# Mutating an antibody against a HigB family toxin

The target is a type II toxin-antitoxin system HigB family toxin from Hymenobacter.

Target sequence (residues unprefixed): MVVLAKAAVKEAAIRYPSCAKALNEWYDVTRAANWKDFLAVKQTYRNTDYVAPDRLVFDVCGNRLRVITLVHFSTRTLYILFIGTHADYDKLDVSAL

Starting Fv (heavy chain H: and light chain L:, each numbered sequentially): VH: EVKLVESEGGLVQPGSSMKFSCTASGFKFSYSNMAWVRQVPGKGLEWVANIYASGGYADYLDSLKSRFIISRDNAKNILYLQMSSLKSEDTATYYCARRLSFRGFDYWGQGTTLTVSS VL: DIVMTQSQKFMSTSVGDRVSVTCKASQNIYSEVAWYQQKPGQSPKALIYSADRRYSGVPDRFTGSGSGTDFTLTINNVQSEDLAYFCQQYNNYPYTFGGGTKLEIK

A model of the two together, with the target as the first chain:
């Protein structure tokens, strides 16, 4: 998948240094993946959730972080909307990001 | 105000089929992930199935996957549970629930009772 | 499957008391636990998610704590309608519930 942007992952890795390895791994796995639909995403990351419209919610770093992306399956592209803790995630309206 | 209303329950024989509906109001149903959870007398709460807002994907309790189908009509704001080859162990109160991503089930319907007995 | 165990099925208490209901997961579920209240003849009502966060409109007399495998719901100022409490994990499929703890209110 095209993942926009790596800068967000790098900033999150600095903010959450104990999760830097997991964040970089998520980026590398996702960039190497060719997800045609949500089922394909769940085959790679089983606990990934969907929030309309077109948001994916990933559980990263042993469930310590949430990564929220906008997904365009037709262009194989993800836009990173949010990387943060569960506490920060719980305050969001994911559909409005 | 969020409201979930399940269709009327029933008494059926083993091997029968039954379909429950759940009418939703007070929120954007087409944007919400939904679920069915049942409460088995003397045994407790058991998750049955999830359906995603897209309506194309569902997760099931493995033991029910061959007999139960969750579906939705986003135009009518209705969630469905189609149950086939019913067994006495399917006797329960069935709840329609709204599922929040990584936040559990925040609203539950009032429930509808299925009794499967000969 | 992840087993959620509420070892106390019944607890005696009085109106105004402080009560702690416990729940144990059979494996690490981090903080992915919710708590529900059920009154007789009613459906479950959502109280707590993420171990310690209240759903909107839930009174602050309900507090959650714990992580990993051991979780606690604390109920301050118990009221006459506070009757049964269930924990639930959403860490992995299938989602599973504790057996419940019923308060017997004097």
């Amino acid at each position: 998948m095209v993942v926009l942007a790596k800068a967000a992952v790098k900033e999150a890795a600095i903010r959450y240094p104990s999760c830097a390895k997991a964040l970089n791994e998520w980026y590398d796995v996702t960039r190497a993946a060719n997800w045609k639909d949500f089922l394909a995403v769940k085959q790679t990351y089983r606990n990934t959730d969907y929030v309309a419209p077109d948001r994916l919610v990933f559980d990263v770093c042993g469930n310590r972080l949430r990564v929220i992306t906008l997904v365009h399956f037709s262009t194989r592209t993800l836009y990173i909307l949010f990387i943060g803790t569960h506490a920060d995630y719980d305050k969001l309206d994911v559909s409005a990001l | 105000e969020v409201k979930l209303v399940e269709s009327e329950g029933g008494l059926v024989q083993p091997g029968s089929s039954m379909k429950f509906s759940c009418t939703a109001s007070g929120f954007k149903f087409s944007y919400s992930n939904m679920a069915w959870v049942r409460q088995v007398p003397g045994k407790g709460l058991e998750w049955v199935a999830n359906i995603y807002a897209s309506g194309g994907y569902a997760d099931y309790l493995d033991s029910l996957k061959s007999r139960f189908i969750i579906s939705r009509d986003n135009a009518k704001n209705i969630l469905y549970l189609q149950m086939s080859s019913l067994k006495s162990e399917d006797t329960a109160t069935y709840y329609c629930a709204r599922r929040l991503s990584f936040r559990g089930f925040d609203y539950w319907g009032q429930g509808t009772t299925l009794t499967v007995s000969s | 499957d992840i087993v959620m165990t509420q070892s106390q099925k019944f607890m005696s208490t009085s109106v105004g008391d402080r009560v702690s209901v416990t729940c144990k997961a059979s494996q690490n579920i981090y903080s992915e636990v919710a708590w529900y209240q059920q009154k007789p003849g009613q459906s479950p009502k959502a109280l707590i998610y993420s171990a310690d966060r209240r759903y909107s409109g839930v009174p602050d007399r309900f507090t959650g704590s714990g992580s990993g495998t051991d979780f606690t719901l604390t109920i301050n100022n118990v009221q006459s309608e506070d009757l049964a409490y269930f924990c639930q994990q959403y860490n992995n499929y299938p989602y599973t519930f504790g057996g419940g703890t019923k308060l017997e209110i004097k």

Every structure and outcome here comes from computed predictions, not from measurement.

## 1. R to F at position H:103

In CDR-H3, H:R103 forms a salt bridge with D90 and hydrogen bonds to the backbone of Y89, D90 and L92. Would you keep a candidate with F here or drop it?

Drop it; predicted binding suffers badly, and no reliable complex emerges. A phenyl ring offers neither charge nor hydrogen bond donors, which probably explains the loss.

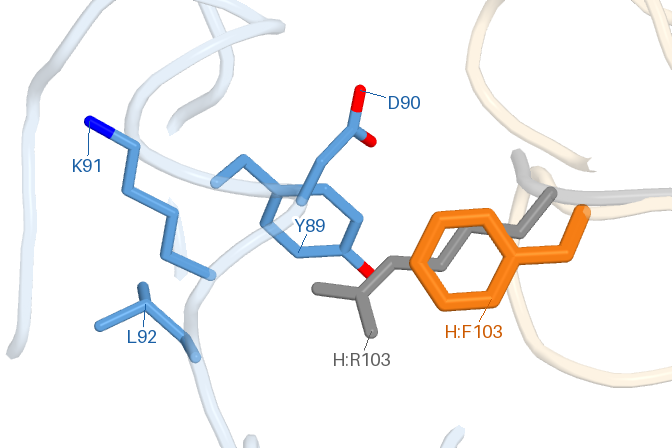
R to F at position H:103, with the old side chain gray, the new one orange, and target residues Y89, D90, K91 and L92 blue. Each close-up shows one of several predicted models, with close polar atoms joined by dashes; only those that persist from model to model count as bonds in the text.

## 2. S to W at position H:101

In the same loop, H:S101 hydrogen bonds to D49 and Y89. Does W here compromise recognition of the target?

Yes, predicted recognition is severely compromised. The antibody cannot be placed with confidence, perhaps because an indole is too bulky for the space that serine occupies.

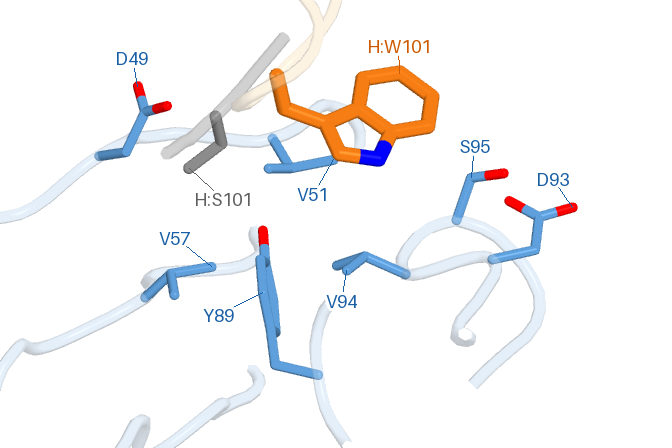
S to W at position H:101, near target residues D49, V51, Y89 and V94.

## 3. S to K at position L:50

L:S50, in CDR-L2, hydrogen bonds to D90. What is your call on K: keep, cut or indifferent?

Cut; modelled binding worsens. The lysine touches H86 and forms a salt bridge with D90, but sits near the positive R66, while H:S101 and H:R103 each lose a hydrogen bond to Y89. Repulsion and a disturbed CDR-H3 seem to outweigh the new charge pair.

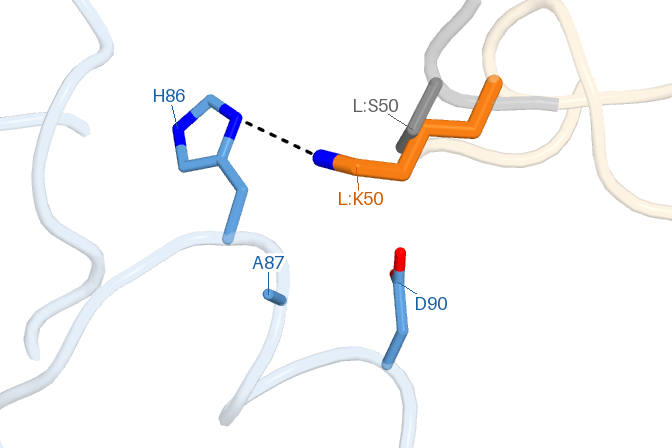
S to K at position L:50, near target residues H86, A87 and D90.

## 4. S to D at position H:101

The H:S101 hydroxyl bonds to D49 and Y89. True or false: with D here, the antibody is predicted to bind less well than the running best?

True, and by a wide margin. No dependable binding geometry appears, plausibly because the new carboxylate repels D49.

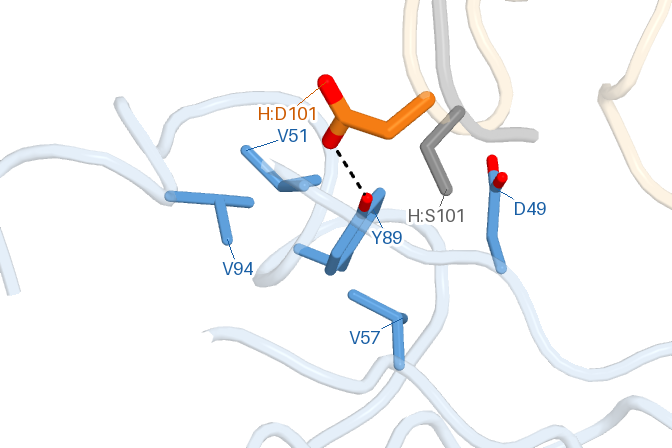
S to D at position H:101, near target residues D49, V51, V57 and Y89.

## 5. S to A at position H:101, Y to F at position L:30

H:S101 bonds to D49 and Y89, while L:Y30 in CDR-L1 rests against G62 and N63. Would you keep or drop a candidate that removes both hydroxyls?

Keep it; predicted binding improves, and this becomes the running best. H:A101 still touches D49 and retains its backbone hydrogen bond to Y89, while L:F30 lies against N63, R64 and H86. The serine hydroxyl appears dispensable and the ring may sit better, but neither mutation can be credited alone.

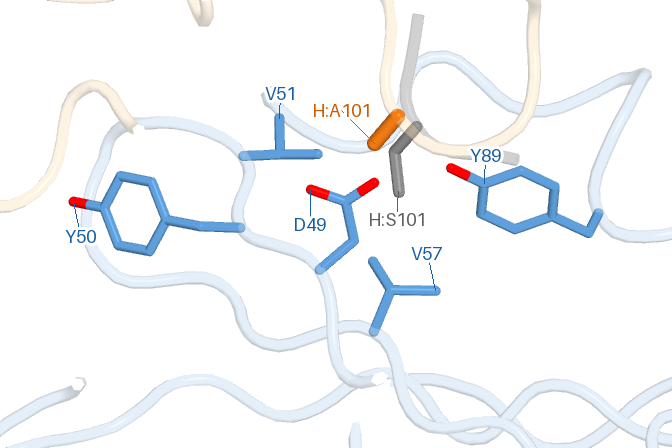
S to A at position H:101, near target residues D49, V51, V57 and Y89.

## 6. G to D at position H:55

H:G55, in CDR-H2, makes no consistent contact with the target. Does D here compromise recognition?

Yes, modelled recognition deteriorates sharply, leaving no trustworthy complex. Contacts do not explain this, though the loop may need a backbone shape that favors glycine.

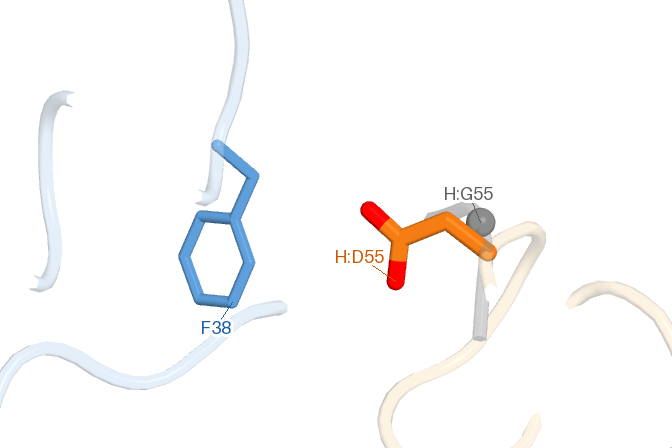
G to D at position H:55, laid onto the earlier design's pose beside target residue F38.

## 7. Y to F at position H:52, R to Y at position H:99

H:Y52 in CDR-H2 touches F38 and D49 and hydrogen bonds to K42. H:R99 in CDR-H3 forms a salt bridge with D49. What is your call on the two mutations: keep, cut or indifferent?

Cut; predicted binding worsens. H:F52 touches F38, D49 and Y50, but K42 loses both that hydrogen bond and its salt bridge with H:D59. H:Y99 offers D49 only a neutral hydrogen bond. Weaker polar pairing at either site could be responsible.

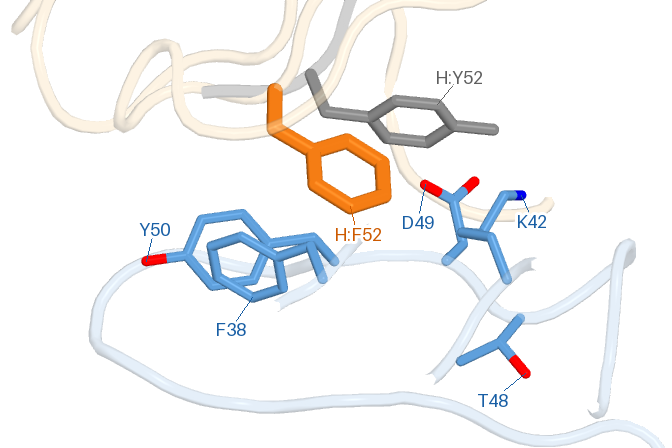
Y to F at position H:52, near target residues F38, K42, D49 and Y50.

## 8. Y to D at position H:31

H:Y31, in CDR-H1, leans on A52 and P53. True or false: with D here, predicted binding falls below that of the running best?

False; it is predicted to bind better, and the mutation is carried forward. H:D31 touches only A52, so contacts do not account for the gain. A small, charged side chain may simply suit this spot better than a large ring.

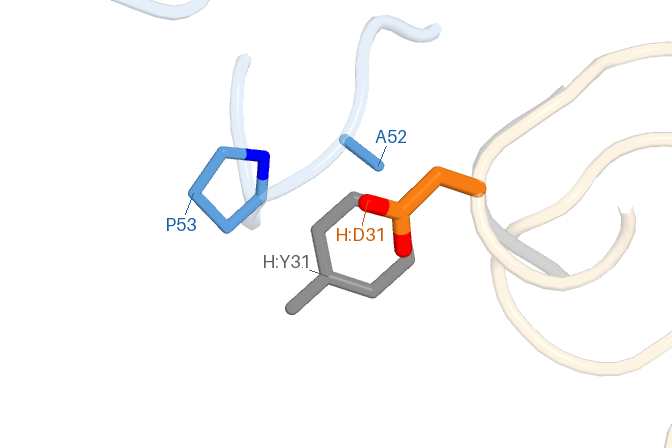
Y to D at position H:31, near target residues A52 and P53.

## 9. S to T at position L:31

L:S31, in CDR-L1, has no lasting contact with the target. Would you keep the T candidate or drop it?

Either way; computed binding hardly shifts, and the running best stands. The threonine only grazes H86, so its extra methyl group probably adds little.

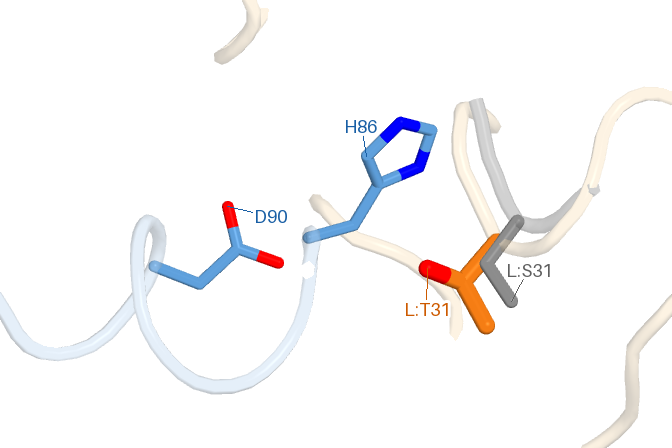
S to T at position L:31, near target residues H86 and D90.

## 10. N to T at position H:33, A to S at position H:101

H:N33 in CDR-H1 hydrogen bonds to the Y50 backbone, and H:A101 contacts D49 and Y89. Do these mutations compromise recognition?

Yes, predicted recognition is greatly compromised. H:S101 regains its side-chain bonds to D49 and Y89, but the shorter H:T33 scarcely reaches Y50. Since earlier designs accommodate the serine, the lost backbone bond is the likelier cause, although it is not tested alone.

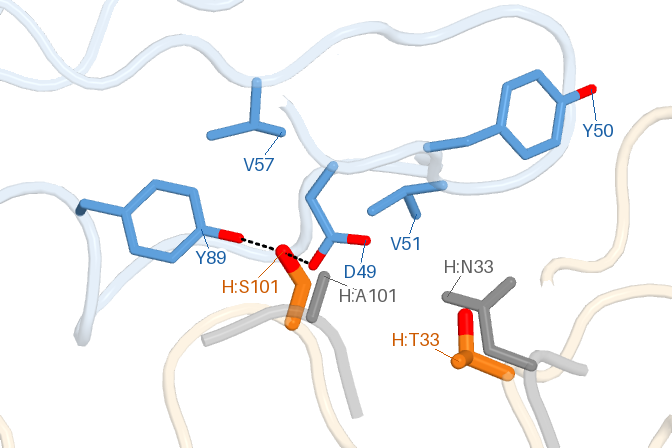
N to T at position H:33 and A to S at position H:101, near target residues D49, Y50 and Y89.

## 11. A to Y at position H:101, N to T at position L:92

H:A101 sits against D49 and bonds to Y89 through its backbone, while L:N92 in CDR-L3 brushes N47. Keep, cut or indifferent?

Cut; modelled binding worsens greatly. H:Y101 touches D49, V51, Y89 and V94, and L:T92 still just brushes N47. Despite its added contacts, the ring may crowd the site, as suspected for tryptophan, but the light-chain mutation could also contribute.

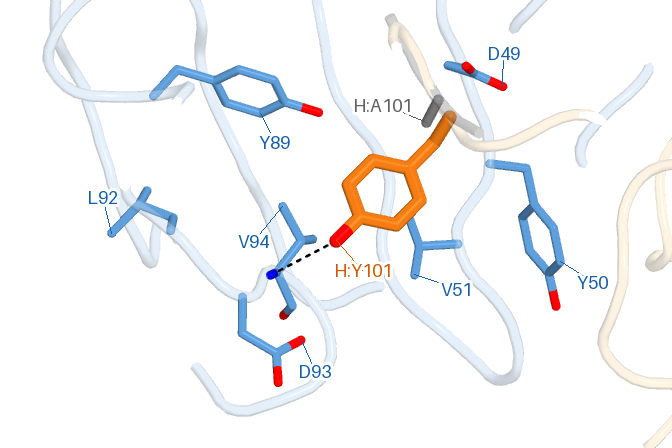
A to Y at position H:101, near target residues D49, V51, Y89 and V94.

## 12. E to W at position L:32, N to T at position L:91

L:E32 in CDR-L1 forms a salt bridge with R66, touches H86 and lies near the target's like-charged D59. L:N91 in CDR-L3 skims N47 and N63. True or false: this candidate is expected to bind less well than the running best?

True; predicted binding is far weaker. L:W32 rests on N63, R66 and H86, while L:T91 keeps the same faint contacts. Losing the salt bridge probably costs more than relieving the repulsion gains, though the two mutations are not separated.

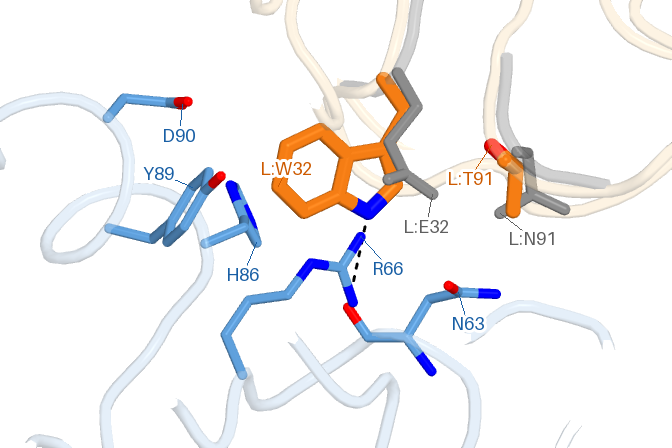
E to W at position L:32 and N to T at position L:91, near target residues N63, R66 and H86.

## 13. F to Y at position H:102

H:F102, in CDR-H3, nestles among the target's D49, V57, D59, R66 and Y89. Would you keep the Y candidate or drop it?

Drop it; predicted binding suffers. The tyrosine keeps those neighbors and adds a hydrogen bond to the N47 backbone, so contacts alone do not explain the decline. Stripping water from the hydroxyl may cost more than the bond returns.

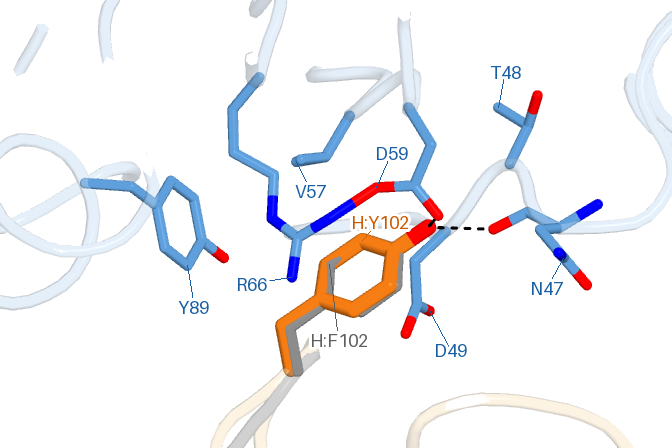
F to Y at position H:102, near target residues N47, D49, V57, R66 and Y89.

## 14. Y to R at position H:52, F to D at position H:102

H:Y52 contacts F38, K42 and D49, while H:F102 fills the space beside V57, R66 and Y89. Does replacing both rings with charges compromise recognition?

Yes, computed recognition falls steeply, with no convincing placement on the target. An aspartate would face the target's D49 and D59, and an arginine would face K42, so either mutation could combine repulsion with lost packing.

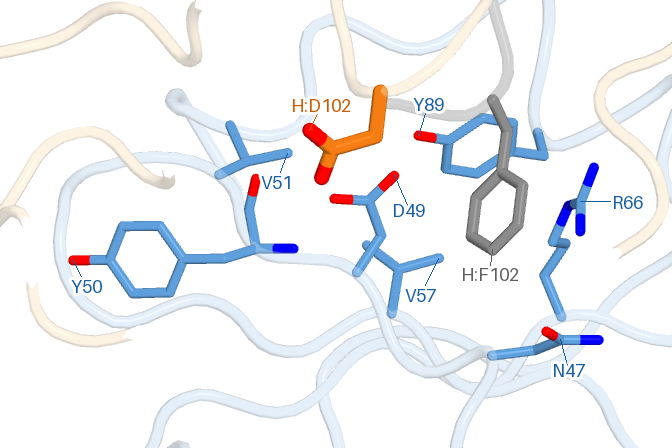
F to D at position H:102, laid onto the earlier design's pose near target residues D49, V57, R66 and Y89.

## 15. S to I at position H:54

H:S54, in CDR-H2, touches Y50. What is your call on I: keep, cut or indifferent?

Keep; predicted binding improves, making this the running best. The isoleucine reaches F38 as well as Y50, and its branched hydrocarbon probably covers these aromatic rings better than a small polar group can.

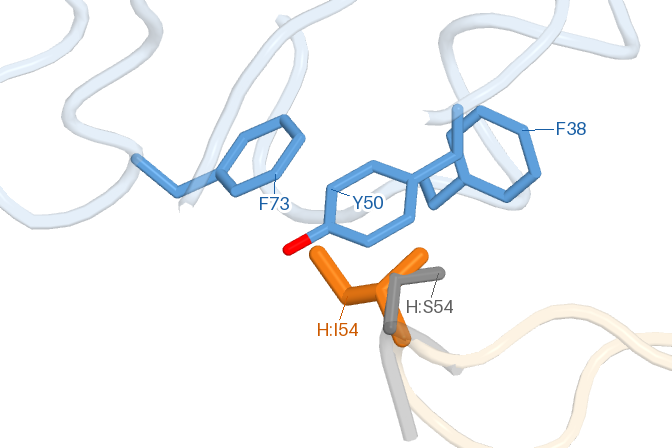
S to I at position H:54, near target residues F38, Y50 and F73.

## 16. I to W at position H:54

H:I54 lies against F38 and Y50. True or false: with W here, modelled binding no longer matches that of the running best?

True; it is predicted to bind less well. The tryptophan retains both contacts and adds F73, so the loss has no obvious source in the contacts. The patch may accommodate a medium side chain more comfortably than a broad, rigid one.

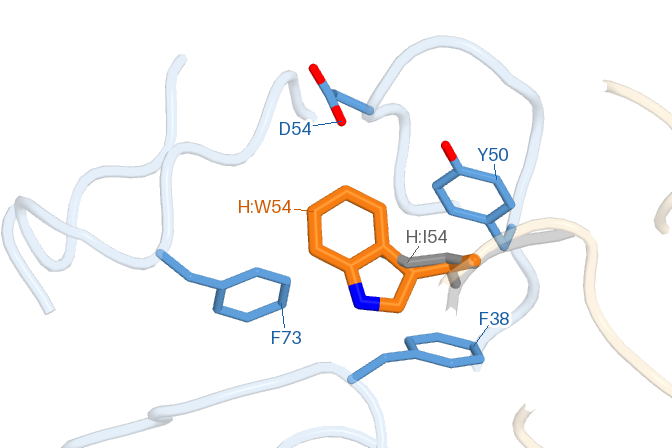
I to W at position H:54, near target residues F38, Y50 and F73.

## 17. R to Y at position H:99, Y to L at position L:93

H:R99 pairs its charge with D49, and L:Y93 in CDR-L3 rests on R46. Would you keep this candidate or drop it?

Drop it; predicted binding suffers heavily. H:Y99 touches and hydrogen bonds to D49, L:L93 still meets R46, and L:E32 loses a hydrogen bond to N63. Both candidates with H:Y99 lose ground, which suggests that the salt bridge matters, but each carries a second mutation.

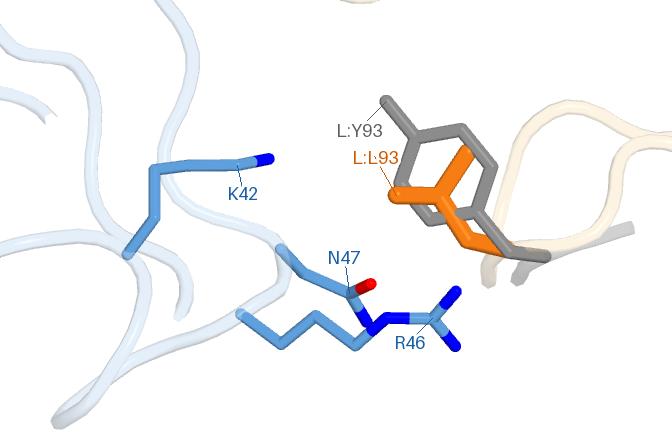
Y to L at position L:93, near target residues K42, R46 and N47.

## 18. R to K at position H:103

In the running best, H:R103 lies against D90 and hydrogen bonds to the backbone of Y89 and L92. Does K compromise recognition?

No, predicted recognition is essentially unaffected, and the arginine stays. The lysine touches Y89 and D90 and bonds to the D90 backbone. Unlike phenylalanine, it is a flexible, positive hydrogen bond donor, which seems to be enough.

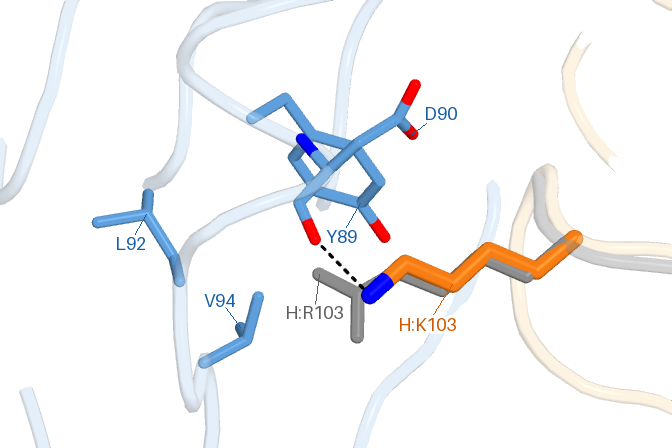
R to K at position H:103, near target residues Y89, D90, L92 and V94.

## The resulting design

Candidate 15 is the overall best, with far better predicted binding than the start. It carries Y to D at position H:31, S to I at position H:54, S to A at position H:101 and Y to F at position L:30.

Its sequence: VH: EVKLVESEGGLVQPGSSMKFSCTASGFKFSDSNMAWVRQVPGKGLEWVANIYAIGGYADYLDSLKSRFIISRDNAKNILYLQMSSLKSEDTATYYCARRLAFRGFDYWGQGTTLTVSS VL: DIVMTQSQKFMSTSVGDRVSVTCKASQNIFSEVAWYQQKPGQSPKALIYSADRRYSGVPDRFTGSGSGTDFTLTINNVQSEDLAYFCQQYNNYPYTFGGGTKLEIK

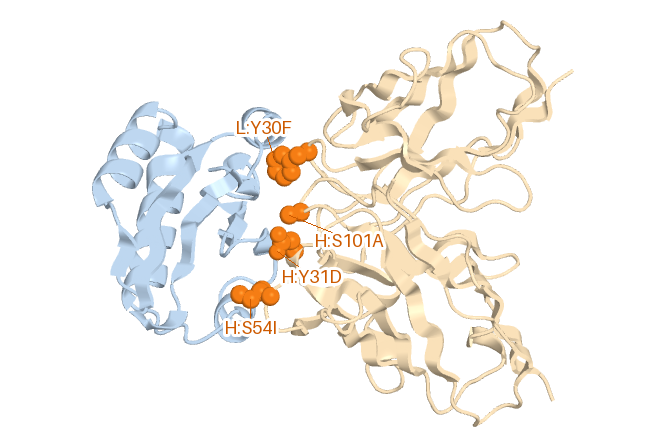
The whole final complex, with the target pale blue, the binder pale orange and the side chains that differ from the start as orange spheres.

## What this target wants from a binder

In CDR-H3, the predictions favor a small, uncharged residue at H:101 beside D49, phenylalanine at H:102 against V57 and Y89, and R or K at H:103 beside D90. In CDR-H2, they favor a medium hydrophobic side chain at H:54 over F38 and Y50, followed by glycine at H:55. At H:31, aspartate is preferred to tyrosine.

Paired mutations give more tentative support to F at L:30 and to keeping several polar partnerships: H:N33 with the Y50 backbone, H:Y52 with K42, H:R99 with D49 and L:E32 with R66.

The predictions discourage bulk or negative charge at H:101, a hydroxyl on the H:102 ring, phenylalanine at H:103, tryptophan at H:54, aspartate at H:55 and lysine at L:50 near R66. Several of these add contacts yet weaken modelled binding, so matching size and charge is a better guide here than touching more of the target.